Q: The target is the aliphatic amidase regulator from Alphaproteobacteria.

Target sequence: MMHPKGKHAEELLQQIHRIGCPFEAIWPIPSSLPRGIDVLFVDIDETSPLEIKPLLSKSKDDLPAIIAMIAYENPSVLDGLFEIGAHAVITKPVRAAGVMSSILMARRYWSETRKAEKDINKLKSKLENVQKVNDAKSILMRHRGLSDKEAYAIIRKQAMAKRATTLEIAQSIINADGILSELGND

Starting binder: SAEARRRFFKQFNALLRKYRDGDDDDDEDDSEENKMRFLVVPPASPEDAEYYRKLAERYNEENRALQ

Modelled complex:
């Protein structure tokens, strides 16, 4: 017996039920995602990337792992997977094994990209800190006629004495220089 | 077997918790707040949409009753 087109997702819901996770089924695609969604299954044969992308932009800080459901692997559908940033894809009709594998792969991929973004942000912060220490060294070199090495040693000594980071000492020096520059303008 | 299936889904949920946002230390509680939440946008007509919504509600009620 052939299922009506609109019943293609029944096996998917059964598998989510067996896993025991709470879920909602919504059609058409809502104007905003509910908060705290970890996995989004979306049929991209019936819902275009143009309808999906604004939803994802609004949820940028709370973006779920996205699993696309497709019937056919034509170039336009496959391009749509990349446009919405799908983390996995499953074909219709949905099978039990495909559901569970897609959930794990999508969440793993989501987790790895989140970690990479976190690492990039940490590296950016470290670069900014290095730049601030260099600025503070330059200030000390100008004001005290110190070498680069001597200026850094002062920053380290102050950090140890005040139980502060070199960044905190550098920021204090930058702030103090800014105040002095305002007062000594001319 | 039924017991083998229950073990499989328990192991699957344990593996799935590994990929949650935020590091939940040693929390083995199967409460609603520790489970992943899913959203499904099915291939549907207006008639099918109501069918899937009611089916999801029934399945969620069944899972809560098992806790």
């Amino acid at each position: 017996m052939m299922h009506p087109k609109g019943k293609h997702a029944e096996e998917l819901l059964q598998q989510i039920h067996r896993i025991g996770c709470p879920f909602e089924a919504i059609w058409p695609i809502p104007s905003s995602l509910p908060r705290g969604i970890d996995v989004l299954f979306v049929d991209i044969d019936e819902t275009s990337p143009l309808e999906i992308k604004p939803l994802l932009s609004k949820s940028k800080d709370d973006l779920p792992a996205i699993i696309a459901m497709i019937a056919y692997e034509n170039p336009s559908v496959l391009d749509g997977l990349f446009e919405i940033g799908a983390h996995a894809v499953i074909t219709k009709p949905v099978r039990a094994a495909g559901v569970m594998s897609s959930i794990l792969m999508a969440r793993r991929y989501w987790s790895e990209t989140r970690k990479a973004e976190k690492d990039i942000n940490k590296l950016k912060s470290k670069l900014e800190n290095v730049q601030k220490v260099n600025d503070a060294k330059s200030i000390l070199m100008r004001h005290r006629g110190l070498s680069d090495k001597e200026a850094y040693a002062i920053i380290r000594k102050q950090a140890m004495a005040k139980r502060a980071t070199t960044l905190e000492i550098a920021q204090s020096i930058i702030n103090a220089d800014g105040i002095l520059s305002e007062l000594g303008n001319d | 077997s039924a017991e083998a299936r229950r073990r499989f889904f328990k192991q699957f949920n344990a593996l799935l918790r590994k990929y949650r946002d935020g590091d939940d230390d040693d929390d083995e509680d199967d409460s609603e707040e520790n489970k992943m939440r899913f959203l499904v946008v099915p291939p549907a007509s207006p008639e099918d949409a109501e069918y899937y919504r009611k089916l999801a509600e029934r399945y969620n009620e069944e899972n809560r009753a098992l806790q």

A: Every structure and effect described here comes from computational prediction, with nothing measured.

Q: The first mutant combines Phe8→Leu and Ala56→Ile, at helical positions touching the target's Met100 and Phe23 respectively. Is binding tightened or loosened?

A: Greatly loosened, by the look of the prediction. The mutant cannot be placed reliably on the target. Leucine may cover Met100 less well, or isoleucine may crowd Phe23. The starting binder remains the template.

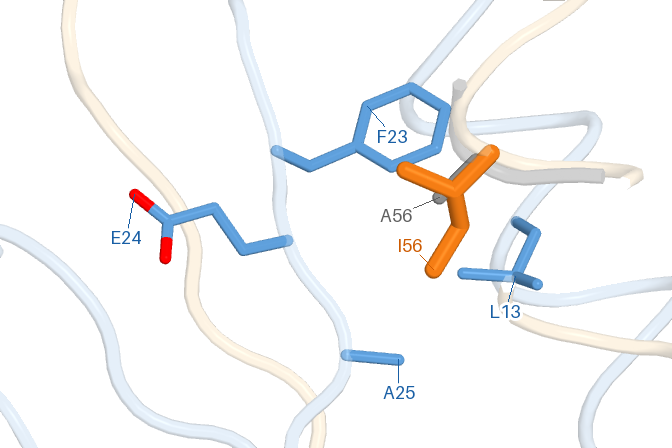
Ala56→Ile is shown near the target's Leu13, Phe23, Glu24 and Ala25, with the old side chain gray, the new one orange and target residues blue. In every panel, a dashed line is a polar contact in that particular model; a bond that most other predictions lack is treated as absent in the text.

Q: Next are Phe38→Met and Asn60→Arg. Phe38, on the binder's strand, sits among the target's Ile16, Cys21, Phe23, Val39, Phe41 and Ile103, while Asn60 hydrogen-bonds to the backbone of target Phe23. Would this mutant bind more weakly or more strongly?

A: More weakly, the prediction says. Both new residues keep those partners, but binder Asn63 loses its hydrogen bond to the backbone of target His17. Methionine may fill the pocket less snugly, or arginine may disturb the helix end.

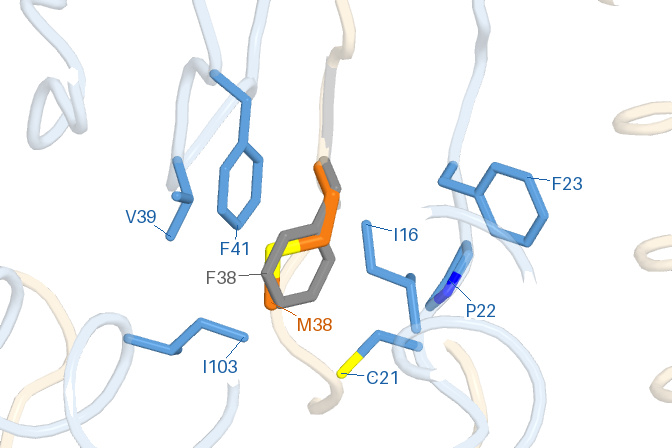
Phe38→Met is shown among target residues including Ile16, Phe23, Phe41 and Ile103.

Q: Which way does binding move with Arg37→Leu and Phe38→Tyr? Arg37 touches target Ile37 and pairs its backbone with target Asp38 and Val39; Phe38 occupies that hydrophobic pocket.

A: Steeply downward in the prediction, with no trustworthy arrangement of the complex. Burying tyrosine's hydroxyl could be costly, but the leucine may contribute too.

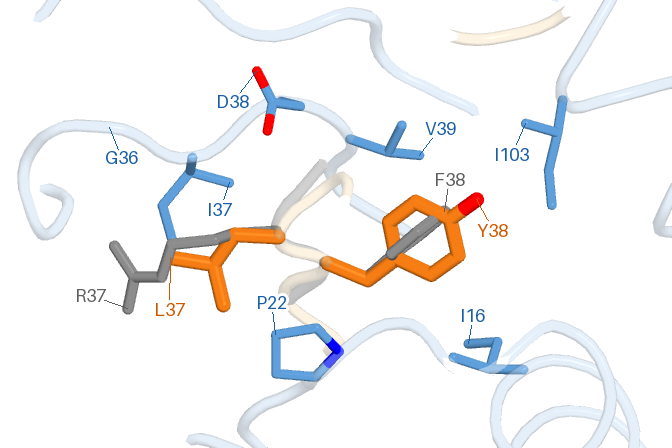
Arg37→Leu and Phe38→Tyr are shown near the target's Ile16, Ile37, Asp38, Val39 and Ile103.

Q: Binder Val40 nestles against the target's Leu12, Leu13 and Phe41, pairing its backbone with Glu24 and Ile26. Can Val40→Thr be regarded as beneficial?

A: No, it is predicted to be severely detrimental, leaving the binder's placement uncertain. Threonine has nearly valine's shape, so the likely problem is a hydroxyl among nonpolar neighbours.

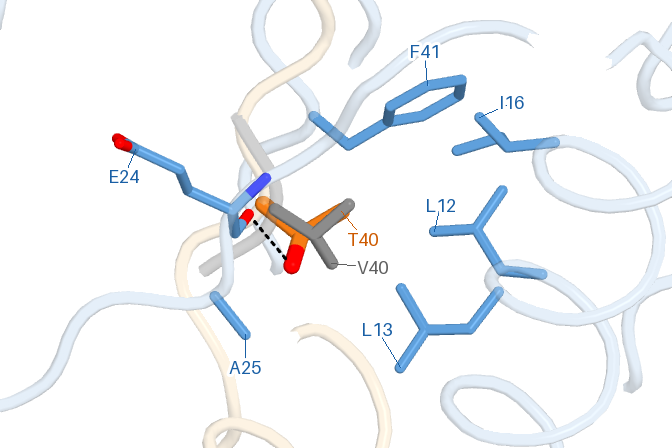
Val40→Thr is shown with the target's Leu12, Leu13, Ile16 and Phe41.

Q: Suppose Asp48→Glu and Glu62→Asp are introduced into the binder's last helix. Asp48 grazes target Gly6, and Glu62 rests against target His17 and hydrogen-bonds to it. What happens?

A: Binding is expected to weaken. Glu48 only brushes target Lys5, Asp62 loses the hydrogen bond, and binder Asn63 lets go of the His17 backbone. Aspartate may be too short, though the two effects cannot be separated.

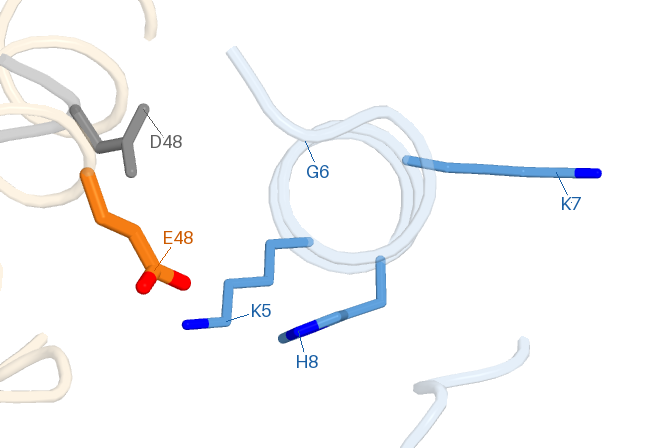
Asp48→Glu is shown beside the target's Lys5, Gly6, Lys7 and His8.

Q: Ser45, in a binder loop, just skims target Trp27. True or false: Ser45→Val makes a weaker binder.

A: True, as predicted. Valine gets no better hold on Trp27, and although binder Tyr51 gains contact with target Met2, the contacts do not explain the decline.

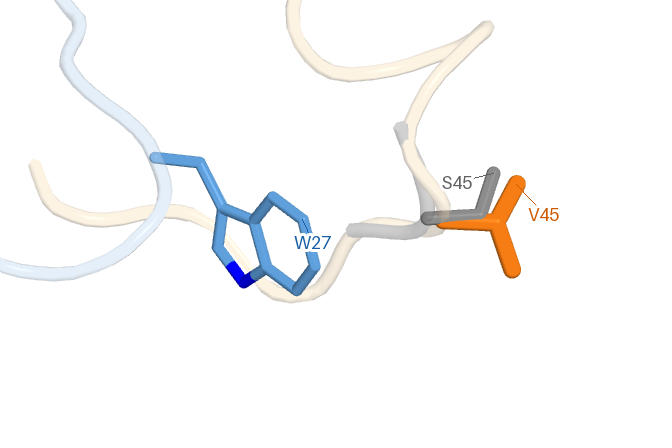
Ser45→Val is shown beside the target's Trp27.

Q: Binder Lys35, in the loop before the strand, touches target Pro22 and hydrogen-bonds to the backbone of Gly20. Does Lys35→Arg tighten or loosen binding?

A: Seemingly neither, in the model. Arginine bonds to the backbones of target Ile19 and Gly20 but leaves Pro22, perhaps an even trade. The template keeps lysine.

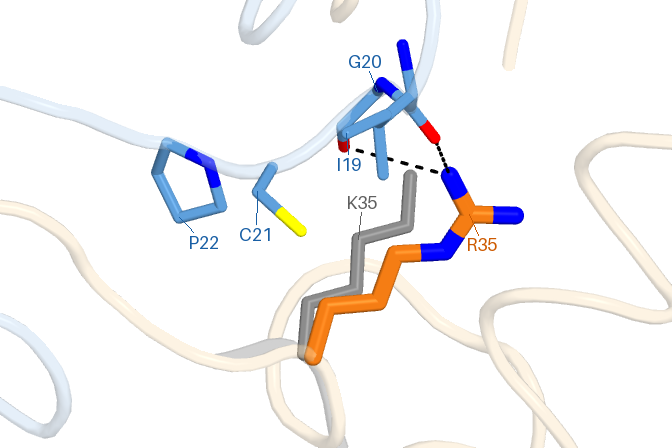
Lys35→Arg is shown with the target's Ile19, Gly20, Cys21 and Pro22.

Q: Binder Tyr19 lies against the target's Arg107, Arg108 and Ser111, and binder Arg53 hardly reaches target Ala25. Would Tyr19→Trp with Arg53→Met bind more weakly or more strongly?

A: Much more weakly, going by the prediction. Trp19 keeps the same partners and Met53 meets target Ala25 and Ile26. However, binder Ala44 and Tyr51 lose nonpolar contact with target Trp27 and Glu10 respectively. The last helix may shift, but the size of the drop is unexplained.

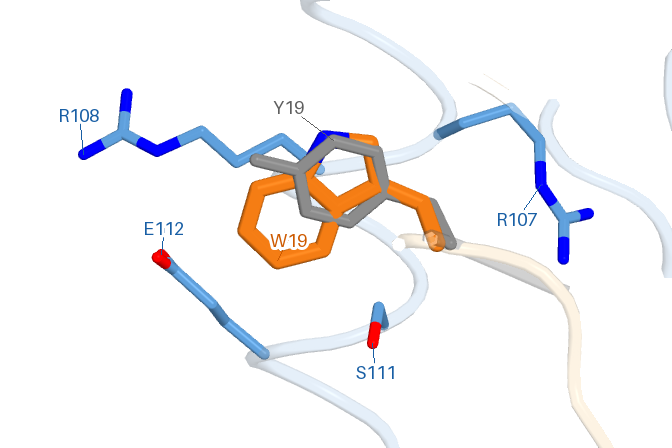
Tyr19→Trp is shown with the target's Arg107, Arg108, Ser111 and Glu112.

Q: Which way does binding move with Leu15→Phe and Asn60→Ile? Leu15 leans on target Leu104, and Asn60 makes that bond to the Phe23 backbone.

A: Sharply downward, as modelled. Both new side chains make only marginal contact, and binder Asn63 again loses the His17 backbone. Isoleucine's side chain cannot hydrogen-bond, which plausibly accounts for part of the loss.

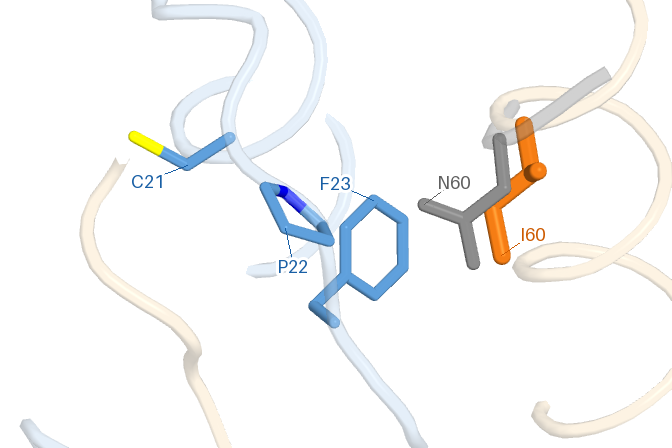
Asn60→Ile is shown near the target's Cys21, Pro22 and Phe23.

Q: Met36, just before the binder's strand, contacts target Asp38 and Arg107; Pro42, at its far end, contacts target Trp27. Can Met36→Phe with Pro42→Leu be regarded as beneficial?

A: Yes, the pair is predicted to help, and this mutant becomes the template. Phe36 keeps the same partners, while Leu42 reaches target Ala9 and Met69. Target Trp27 now meets binder Val41 and Pro43 in place of the side chains at 44, 46 and 49. An aromatic ring may suit Arg107, and replacing proline frees a backbone NH for strand pairing, but neither substitution can take sole credit.

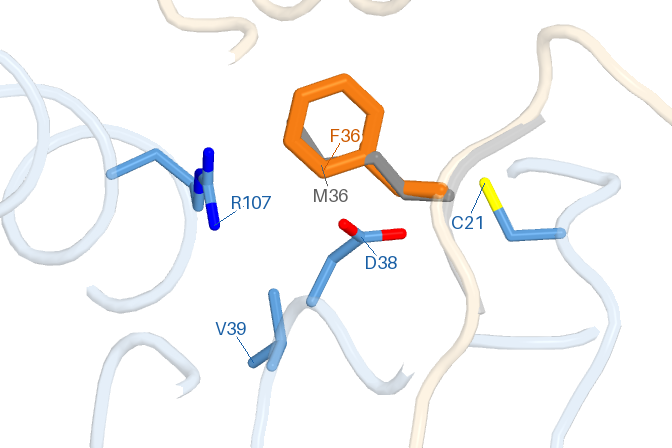
Met36→Phe is shown with the target's Cys21, Asp38, Val39 and Arg107.

Q: In this template, loop residue Asp21 touches target Trp110 and forms salt bridges with Arg114 and Lys118. Suppose Asp21→Glu is introduced?

A: Little change in binding is expected. Glutamate keeps Trp110 and Arg114 but loses Lys118, suggesting that the second salt bridge is dispensable. Aspartate stays.

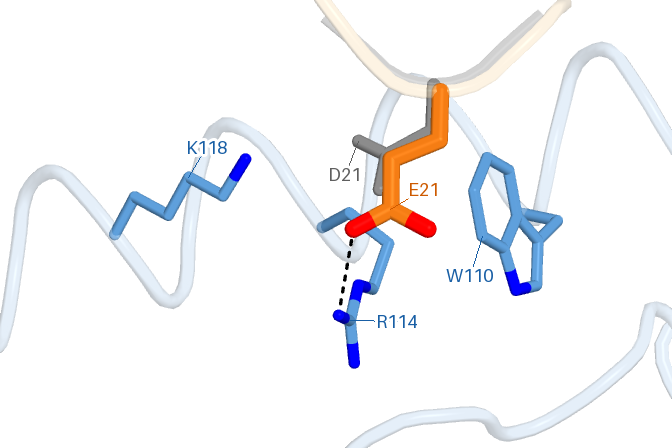
Asp21→Glu is shown with the target's Trp110, Arg114 and Lys118.

Q: True or false: Leu42→Met, at the position contacting target Ala9 and Met69, weakens the binder.

A: False; predicted binding barely shifts. Methionine keeps Ala9 and exchanges target Met69 for Leu13, so either nonpolar side chain seems to serve. Leucine is retained.

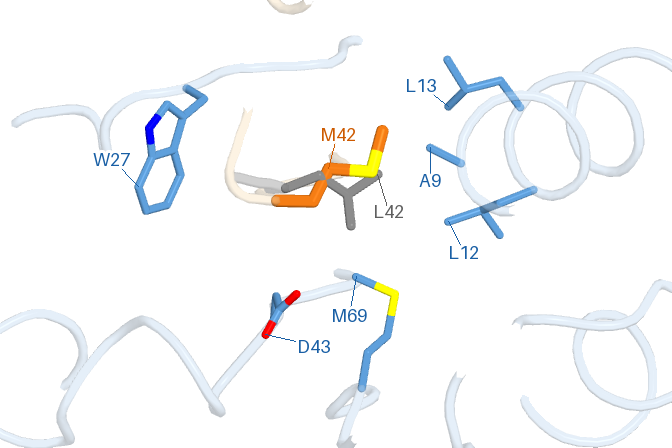
Leu42→Met is shown among target residues including Ala9, Leu13 and Met69.

Q: Phe9, in the binder's first helix, lies against the target's Arg18, Ile19 and Met100. Does Phe9→Gln tighten or loosen binding?

A: It tightens predicted binding, giving a new template. Gln9 touches target Ile19 and Gly20. Binder Phe8 and Phe38 gain contact with Ile19, while Phe12 and Leu16 lose target Ile103. Removing the bulky ring may let the helix settle more comfortably around Ile19.

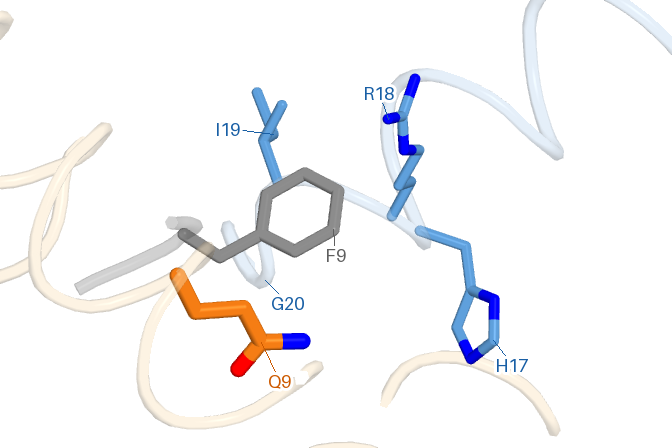
Phe9→Gln is shown near the target's His17, Arg18, Ile19 and Gly20, with the old binder laid onto the new pose.

Q: Binder Leu15 still touches target Leu104, and Arg37 now has a salt bridge to target Glu24 besides its strand pairing. Would Leu15→Trp with Arg37→Tyr bind more weakly or more strongly?

A: Probably neither; the predictions are roughly equal, so the template stands. Trp15 keeps Leu104. Tyr37 preserves the pairing, hydrogen-bonds to Glu24 and adds contact with target Pro22 and Phe23, which may make up for the salt bridge.

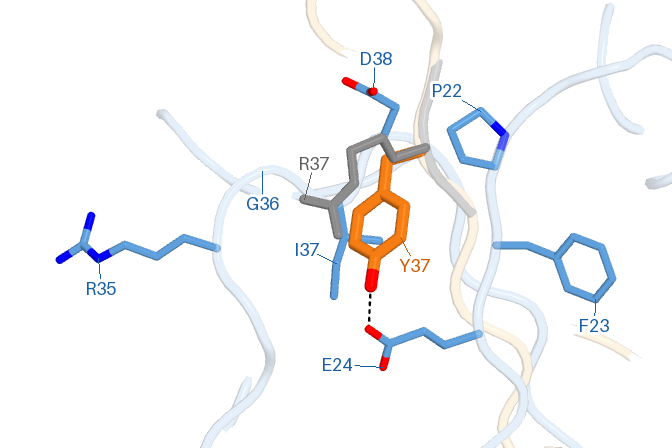
Arg37→Tyr is shown among target residues including Pro22, Phe23, Glu24 and Ile37.

Q: Which way does binding move with Phe38→Trp and Val40→Leu? Phe38 fills its pocket, now including target Ile19, and Val40 touches target Leu13 and Phe41.

A: Downward, by prediction. Leu40 reaches more target residues, including Ile16, but Trp38 loses Ile16 and binder Phe8 loses target Ile19. Enlarging both side chains may overfill the groove.

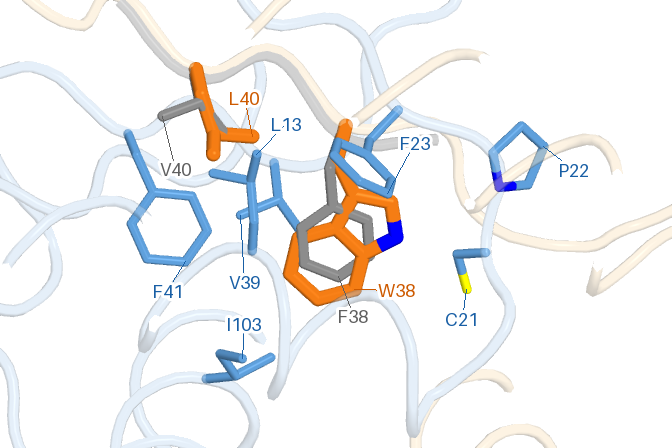
Phe38→Trp and Val40→Leu are shown among target residues including Leu13, Phe23, Phe41 and Ile103.

Q: Which design is best overall?

A: The one carrying Phe9→Gln, Met36→Phe and Pro42→Leu. It is predicted to bind far better than the start, with a confidently modelled interface.

Final binder: SAEARRRFQKQFNALLRKYRDGDDDDDEDDSEENKFRFLVVLPASPEDAEYYRKLAERYNEENRALQ

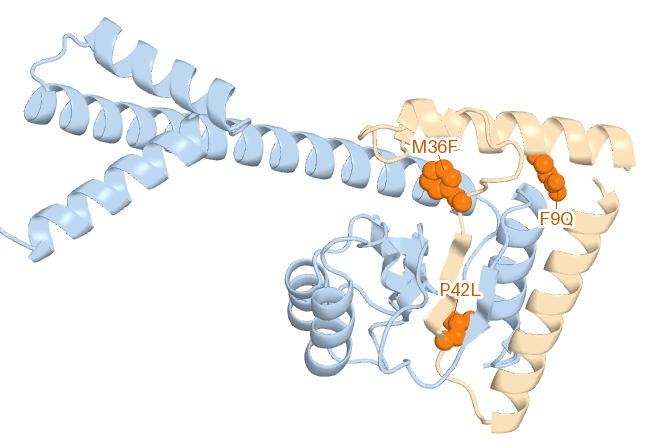
The whole final complex is shown, target pale blue and binder pale orange, with side chains that differ from the start as orange spheres.

Q: What does this target want from a binder?

A: The predictions favor a strand, binder residues 37 to 42, paired with the target's backbone on both sides. Phe38 and Val40 supply its nonpolar core. Threonine at 40 is the clearest thing to avoid, and every mutant altering 38 fares worse, though always with a second substitution. Phenylalanine at 36 is favored together with leucine or methionine at 42.

In the first helix, the predictions favor glutamine over phenylalanine at 9, with nonpolar Phe8, Phe12, Leu15 and Leu16 covering the target's Ile19, Met100 and Leu104, and Tyr19 against its Arg107. In the last helix, they support keeping Ala56 small and preserving the hydrogen bonds from Asn60, Glu62 and Asn63 to target Phe23 and His17, although that evidence comes from paired substitutions. Binder position 21 accepts either acid, 35 takes lysine or arginine, and 45 prefers serine to valine. Extra bulk or additional contacts alone do not ensure better predicted binding.